# Fitting a minibinder to a DsrE family protein

A phenylalanine projects from a loop of the target, a DsrE family protein from Nitrospirota, and meets the second and third helices of a 94-residue minibinder.

Target sequence: MKKVLVLIQDGPFNTIRSSEGFRMTMGLSLADNEVSLLLMGDGVFNLLPLRAETIGQPSIQTYLEYFPKVRVQLYAEAGALADRGVQSLSEGVKRISHQEAFQLVSAAEVVIPFR

Starting binder: SEEELVEEFGRALLEIARNSKSLEEVADNANKALKKALKRIRPKNSKAYKALYKIIYALAQAISKAAEEGEFDSEELYEDFEESVEEILDELSS

The structures and binding outcomes described here all come from computation, with no experiment behind them.

That phenylalanine is the target's Phe13. The binder's second helix also runs past target Asp42, Phe45, Asp83 and Arg84, while its third follows the target loop from Leu48 to Ile55. Each candidate is made from, and compared with, the best design so far, called the template. Changed residues always belong to the binder.

## Ala30 to Gly and Ile56 to Phe

Ala30 rests against target Phe13, and Ile56 touches Pro12, Phe13 and Leu50. Changing both is predicted to be very damaging, so the template stands. No reliable bound arrangement emerges. Glycine may loosen the helix, or the new ring may crowd the target.

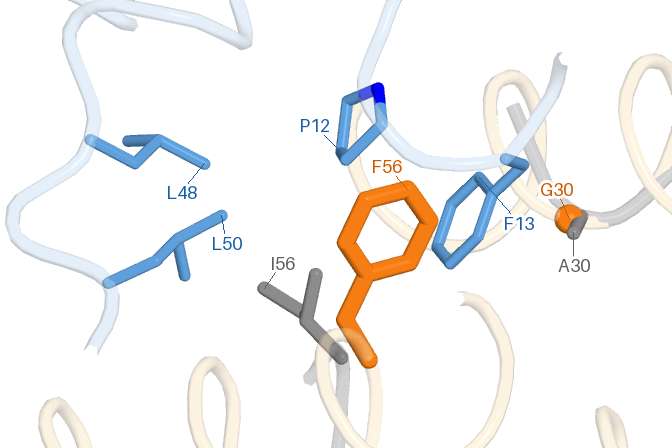
Ile56 to Phe and Ala30 to Gly, overlaid on the template's pose near target Pro12, Phe13 and Leu50, with old side chains gray, new ones orange and target residues blue. Each close-up shows one of several predicted models, with close polar atoms joined by dashes; the text goes by what most predictions agree on, which may be fewer bonds.

## Leu59 to Ile and Ile63 to Ala

Both original side chains lie against target Phe13. The pair is computed to be strongly unfavorable and is dropped. The binder's placement becomes uncertain, perhaps because reshaping one side chain and shortening the other leaves the ring poorly enclosed.

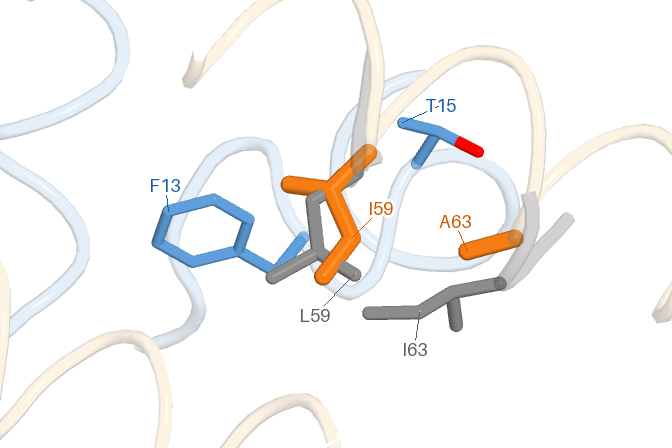
Leu59 to Ile and Ile63 to Ala beside target Phe13 and Thr15.

## Lys35 to Arg and Ala60 to Ile

Lys35 lies along target Asp83 and Arg84, close to the latter's positive charge, while Ala60 touches Pro12. This candidate is predicted to strengthen binding and becomes the template.

Arg35 keeps the same partners and the same charge, whereas Ile60 reaches Phe13 and Ala52 as well as Pro12. Elsewhere, binder Glu24 gains a salt bridge to target Arg17, binder Leu38 meets Gly85, and binder Gln61 leaves Ile55. Fuller hydrophobic packing is a plausible explanation, although neither change is tested alone.

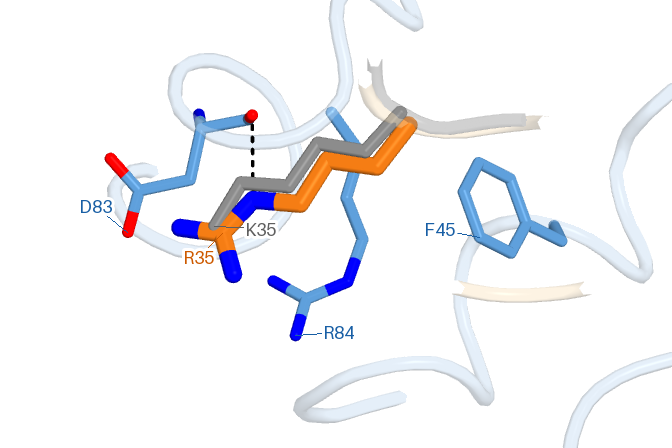
Lys35 to Arg with target Phe45, Asp83 and Arg84.

## Glu24 to Tyr, Ala30 to Val, Lys39 to Met and Ile56 to Phe

Glu24 pairs with target Arg17, and Lys39 grazes Asp83, Arg84 and Gly85. Ala30 and Ile56 flank Phe13, with Ile56 also on Leu50. Predicted binding weakens sharply, and the set is discarded. With no dependable model of the complex, the lost salt bridge and added bulk around Phe13 both remain suspects.

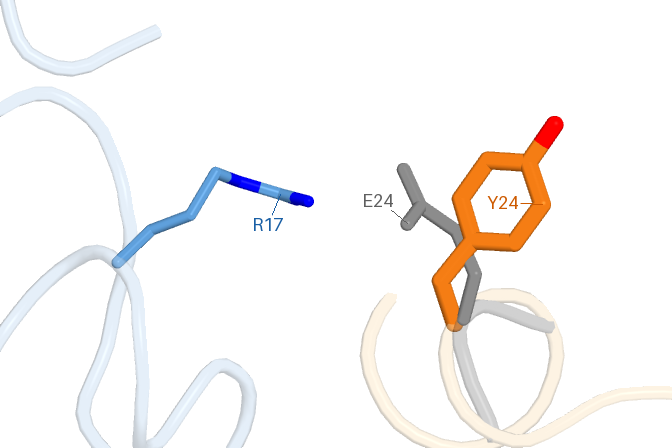
Glu24 to Tyr, superimposed on the template's pose near target Arg17.

## Ala30 to Thr and Leu38 to Gln

Ala30 adjoins target Phe13, and Leu38 covers Phe45, Leu48 and Gly85. The combination is computed to be highly unfavorable, leaving the template in place. The binder finds no convincing position. Both changes bring polar groups to greasy surfaces, where they may give up water without finding hydrogen-bond partners.

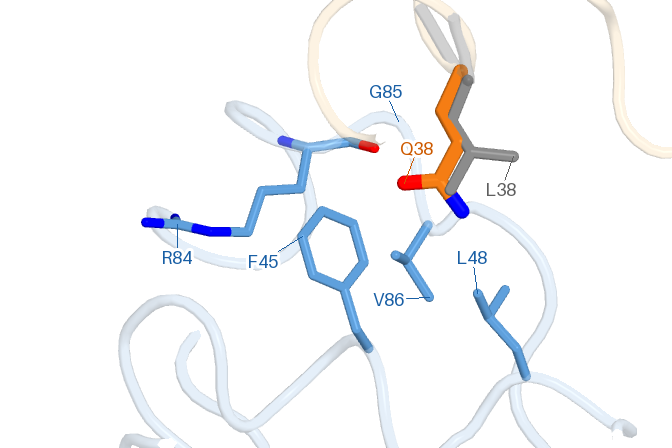
Leu38 to Gln, placed on the template's pose among target Phe45, Leu48 and Gly85.

## Asp28 to Trp and Lys39 to Tyr

Asp28 forms a salt bridge with target Arg115, while Lys39 skims Asp83, Arg84 and Gly85. These changes are predicted to weaken binding greatly and are not kept. The docking is too uncertain to read, but trading charges for large rings plausibly costs electrostatic attraction at the interface's edge.

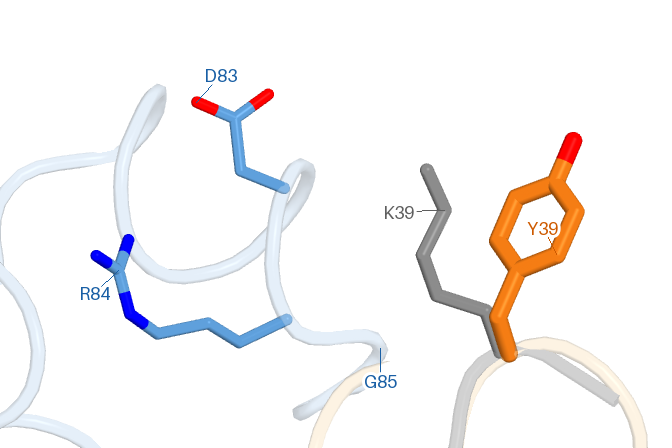
Lys39 to Tyr, overlaid on the template's pose by target Asp83, Arg84 and Gly85.

## Ile56 to Met and Ile63 to Val

Both isoleucines contact target Phe13, and Ile56 also meets Leu50. The prediction is one of severe damage, so the template stays. No trustworthy complex forms, even though both replacements are hydrophobic. Methionine is more flexible and valine shorter, which suggests that shape matters here as well as greasiness.

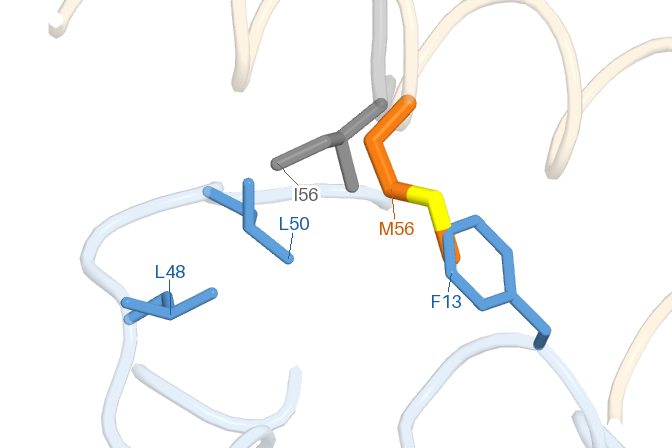
Ile56 to Met, set on the template's pose near target Phe13, Leu48 and Leu50.

## Ala30 to Gly

This change removes only the methyl group facing target Phe13. It is predicted to be tolerated, with no gain to carry forward. Gly30 just brushes the ring, and binder Asn31 loses touch with Phe45. The methyl seems dispensable, which points to Ile56 to Phe, alone or together with glycine, as the trouble in the first candidate.

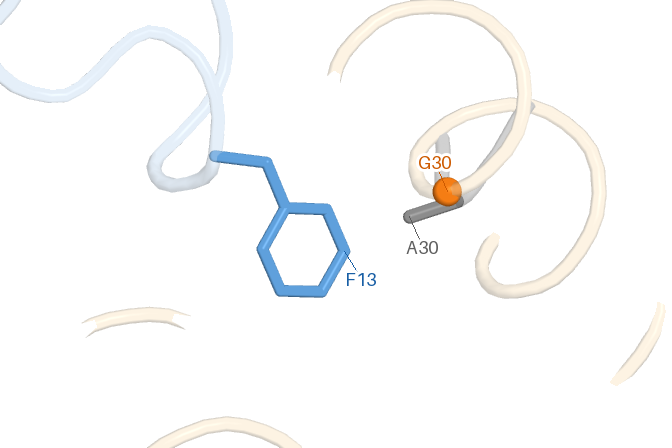
Ala30 to Gly next to target Phe13.

## Glu68 to Gly

In the template, Glu68 leans on target Ile55. Removing its side chain is computed to be about neutral, and the template is unchanged. Gly68 has no lasting partner on the target, and binder Leu38 slips off Gly85. Both lost contacts probably contribute little.

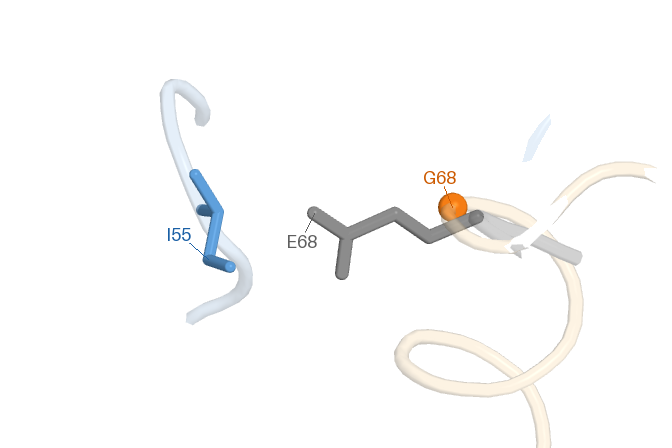
Glu68 to Gly near target Ile55.

## Arg35 to Leu and Glu68 to Leu

Arg35 spans target Asp83 and Arg84, and Glu68 touches Ile55. The two leucines are predicted to weaken binding and are set aside.

Leu68 still meets Ile55, but Leu35 retains only Arg84, and binder Leu38 loses Gly85. Because position 68 tolerates glycine, the lost reach to Asp83 is the likelier cause, though it is not isolated. Removing the positive charge beside Arg84 apparently does not compensate.

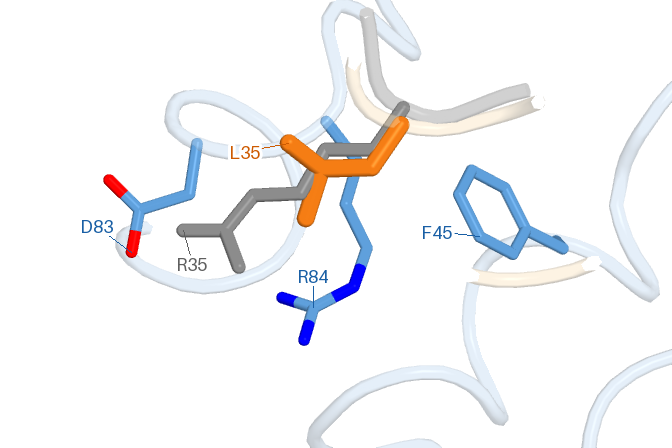
Arg35 to Leu with target Phe45, Asp83 and Arg84.

## Tyr57 to Glu

Tyr57 starts out hydrogen-bonded to the target loop from Arg51 to Ile55, but in the current template it only rests against Ala52. Glutamate is computed to be strongly favorable, and this candidate becomes the template.

Glu57 hydrogen-bonds to the backbone of target Arg51 and lies against Thr54 and Ile55. Binder Ile60 now reaches Ile55, while binder Gln61 meets Thr54 and bonds to its backbone. A carboxylate is a good acceptor for backbone NH groups, and the slimmer side chain may let the helix settle closer to the loop.

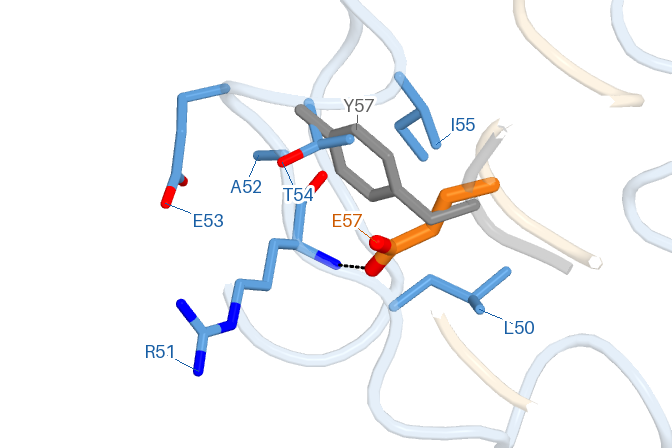
Tyr57 to Glu along the target loop from Leu50 to Ile55.

## Ala27 to Glu

Ala27 sits against target Phe13 and Asn14. Predicted binding is essentially unchanged, so the template keeps alanine. Glu27 holds both contacts and adds a hydrogen bond to Asn14. Meanwhile binder Glu57 and Ile60 shift from Ile55 toward Ala52, and binder Ser64 meets Thr54. An exposed hydrogen bond competes with water, which may explain the lack of gain.

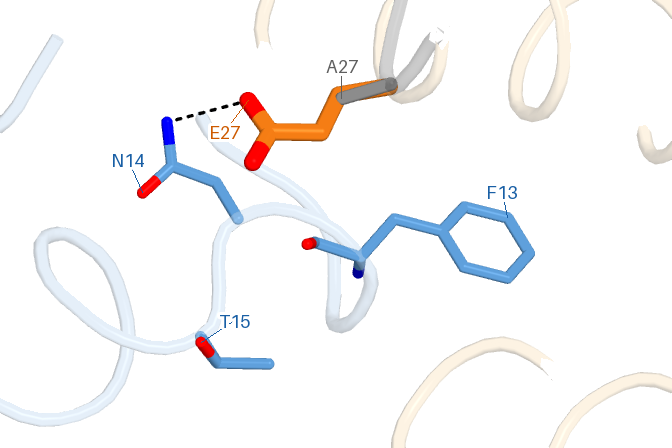
Ala27 to Glu beside target Phe13, Asn14 and Thr15.

## Ala27 to Glu, Tyr53 to Leu, Gln61 to Asn and Ala67 to Gln

Ala27 touches target Phe13 and Asn14, Tyr53 covers Leu48, Pro49 and Leu50, and Gln61 bonds to the Thr54 backbone. Ala67 has no consistent partner. Together the changes are predicted to be advantageous, and all enter the template.

Glu27 again bonds to Asn14, Leu53 keeps Pro49 and Leu50, and Gln67 reaches Ile16. Asn61 only grazes Ala52 and Glu53, while binder Glu57 and Ile60 withdraw from Ile55. Since Glu27 alone is neutral, the gain presumably involves the other changes, perhaps leucine's fit or the new Ile16 contact.

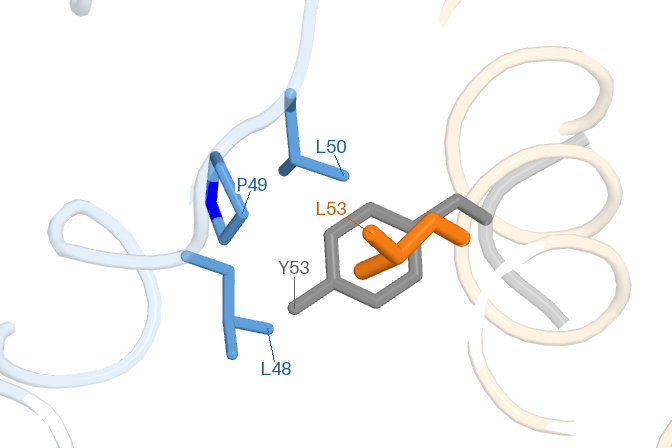
Tyr53 to Leu against target Leu48, Pro49 and Leu50.

## Leu34 to Tyr

Leu34 sits between target Phe13 and Phe45. Tyrosine is predicted to weaken binding drastically and is rejected.

Tyr34 touches both rings, but its neighbors rearrange. Binder Glu27 loses its bond to Asn14, Ala30 leaves Phe13, and Arg35 leaves Asp83. New contacts, including a salt bridge from binder Glu57 to target Arg51, do not make up the difference. The larger, more polar side chain probably pushes the helix out of position.

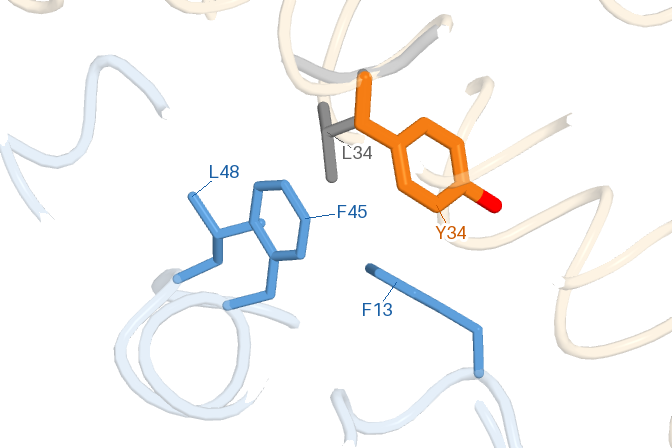
Leu34 to Tyr among target Phe13, Phe45 and Leu48.

## Ala30 to Phe, Leu34 to Lys, Ile56 to Glu and Glu68 to Gln

Ala30, Leu34 and Ile56 surround target Phe13, with Leu34 also on Phe45 and Ile56 on Leu50. Glu68 touches Ile55. The set is computed to be deeply unfavorable and goes no further. No credible binding mode remains. Burying charges in a hydrophobic patch is probably costly, and the ring at position 30 may add crowding.

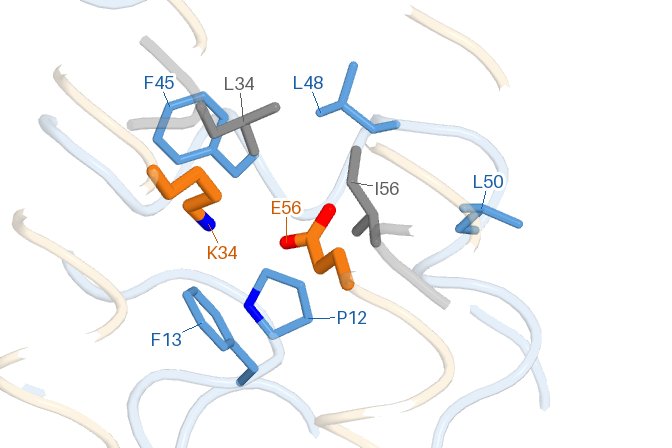
Leu34 to Lys and Ile56 to Glu near target Phe13, Phe45 and Leu50.

## Asn61 to Tyr

Asn61 makes only glancing contact with target Ala52 and Glu53. Tyrosine is predicted to be tolerated without benefit, so asparagine stays. Tyr61 finds no stable partner on the target and probably points into solvent.

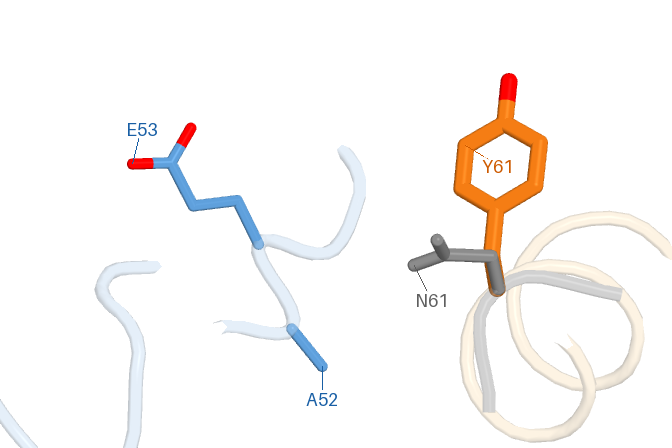
Asn61 to Tyr near target Ala52 and Glu53.

## The final design

The best design carries Ala27 to Glu, Lys35 to Arg, Tyr53 to Leu, Tyr57 to Glu, Ala60 to Ile, Gln61 to Asn and Ala67 to Gln. It is predicted to bind far more strongly than the starting binder, with a confidently modelled interface.

Final binder: SEEELVEEFGRALLEIARNSKSLEEVEDNANKALRKALKRIRPKNSKAYKALLKIIEALINAISKAQEEGEFDSEELYEDFEESVEEILDELSS

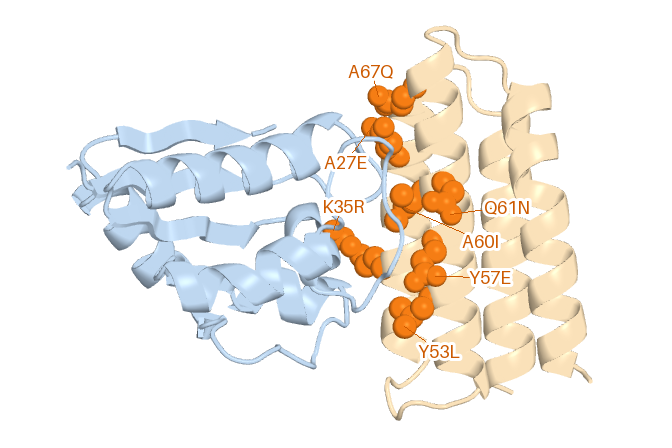
The final complex, with the target pale blue, the binder pale orange and side chains that differ from the start shown as orange spheres.

## What this target wants

The predictions favor a close-fitting aliphatic pocket around target Phe13, built from binder Leu34, Ile56, Leu59, Ile60 and Ile63, with a small residue at position 30. Binder Leu34 and Leu38 cover target Phe45, and binder Leu53 lies against Pro49 and Leu50.

Around that core, they favor glutamate at binder position 57, bonded to the target's Arg51 backbone, the largest gain from a single change. A long, positive side chain at position 35 appears to suit target Asp83, while binder Asn31 keeps its hydrogen bond to Asp42. Binder positions 27, 61 and 68 look more forgiving.

The predictions argue against tyrosine at position 34 and, on evidence from combined changes, against bulky rings, buried polar groups or shortened isoleucines in the core. Replacing the edge charges of binder Glu24, Asp28 or Lys39 also looks risky, though none is tested alone.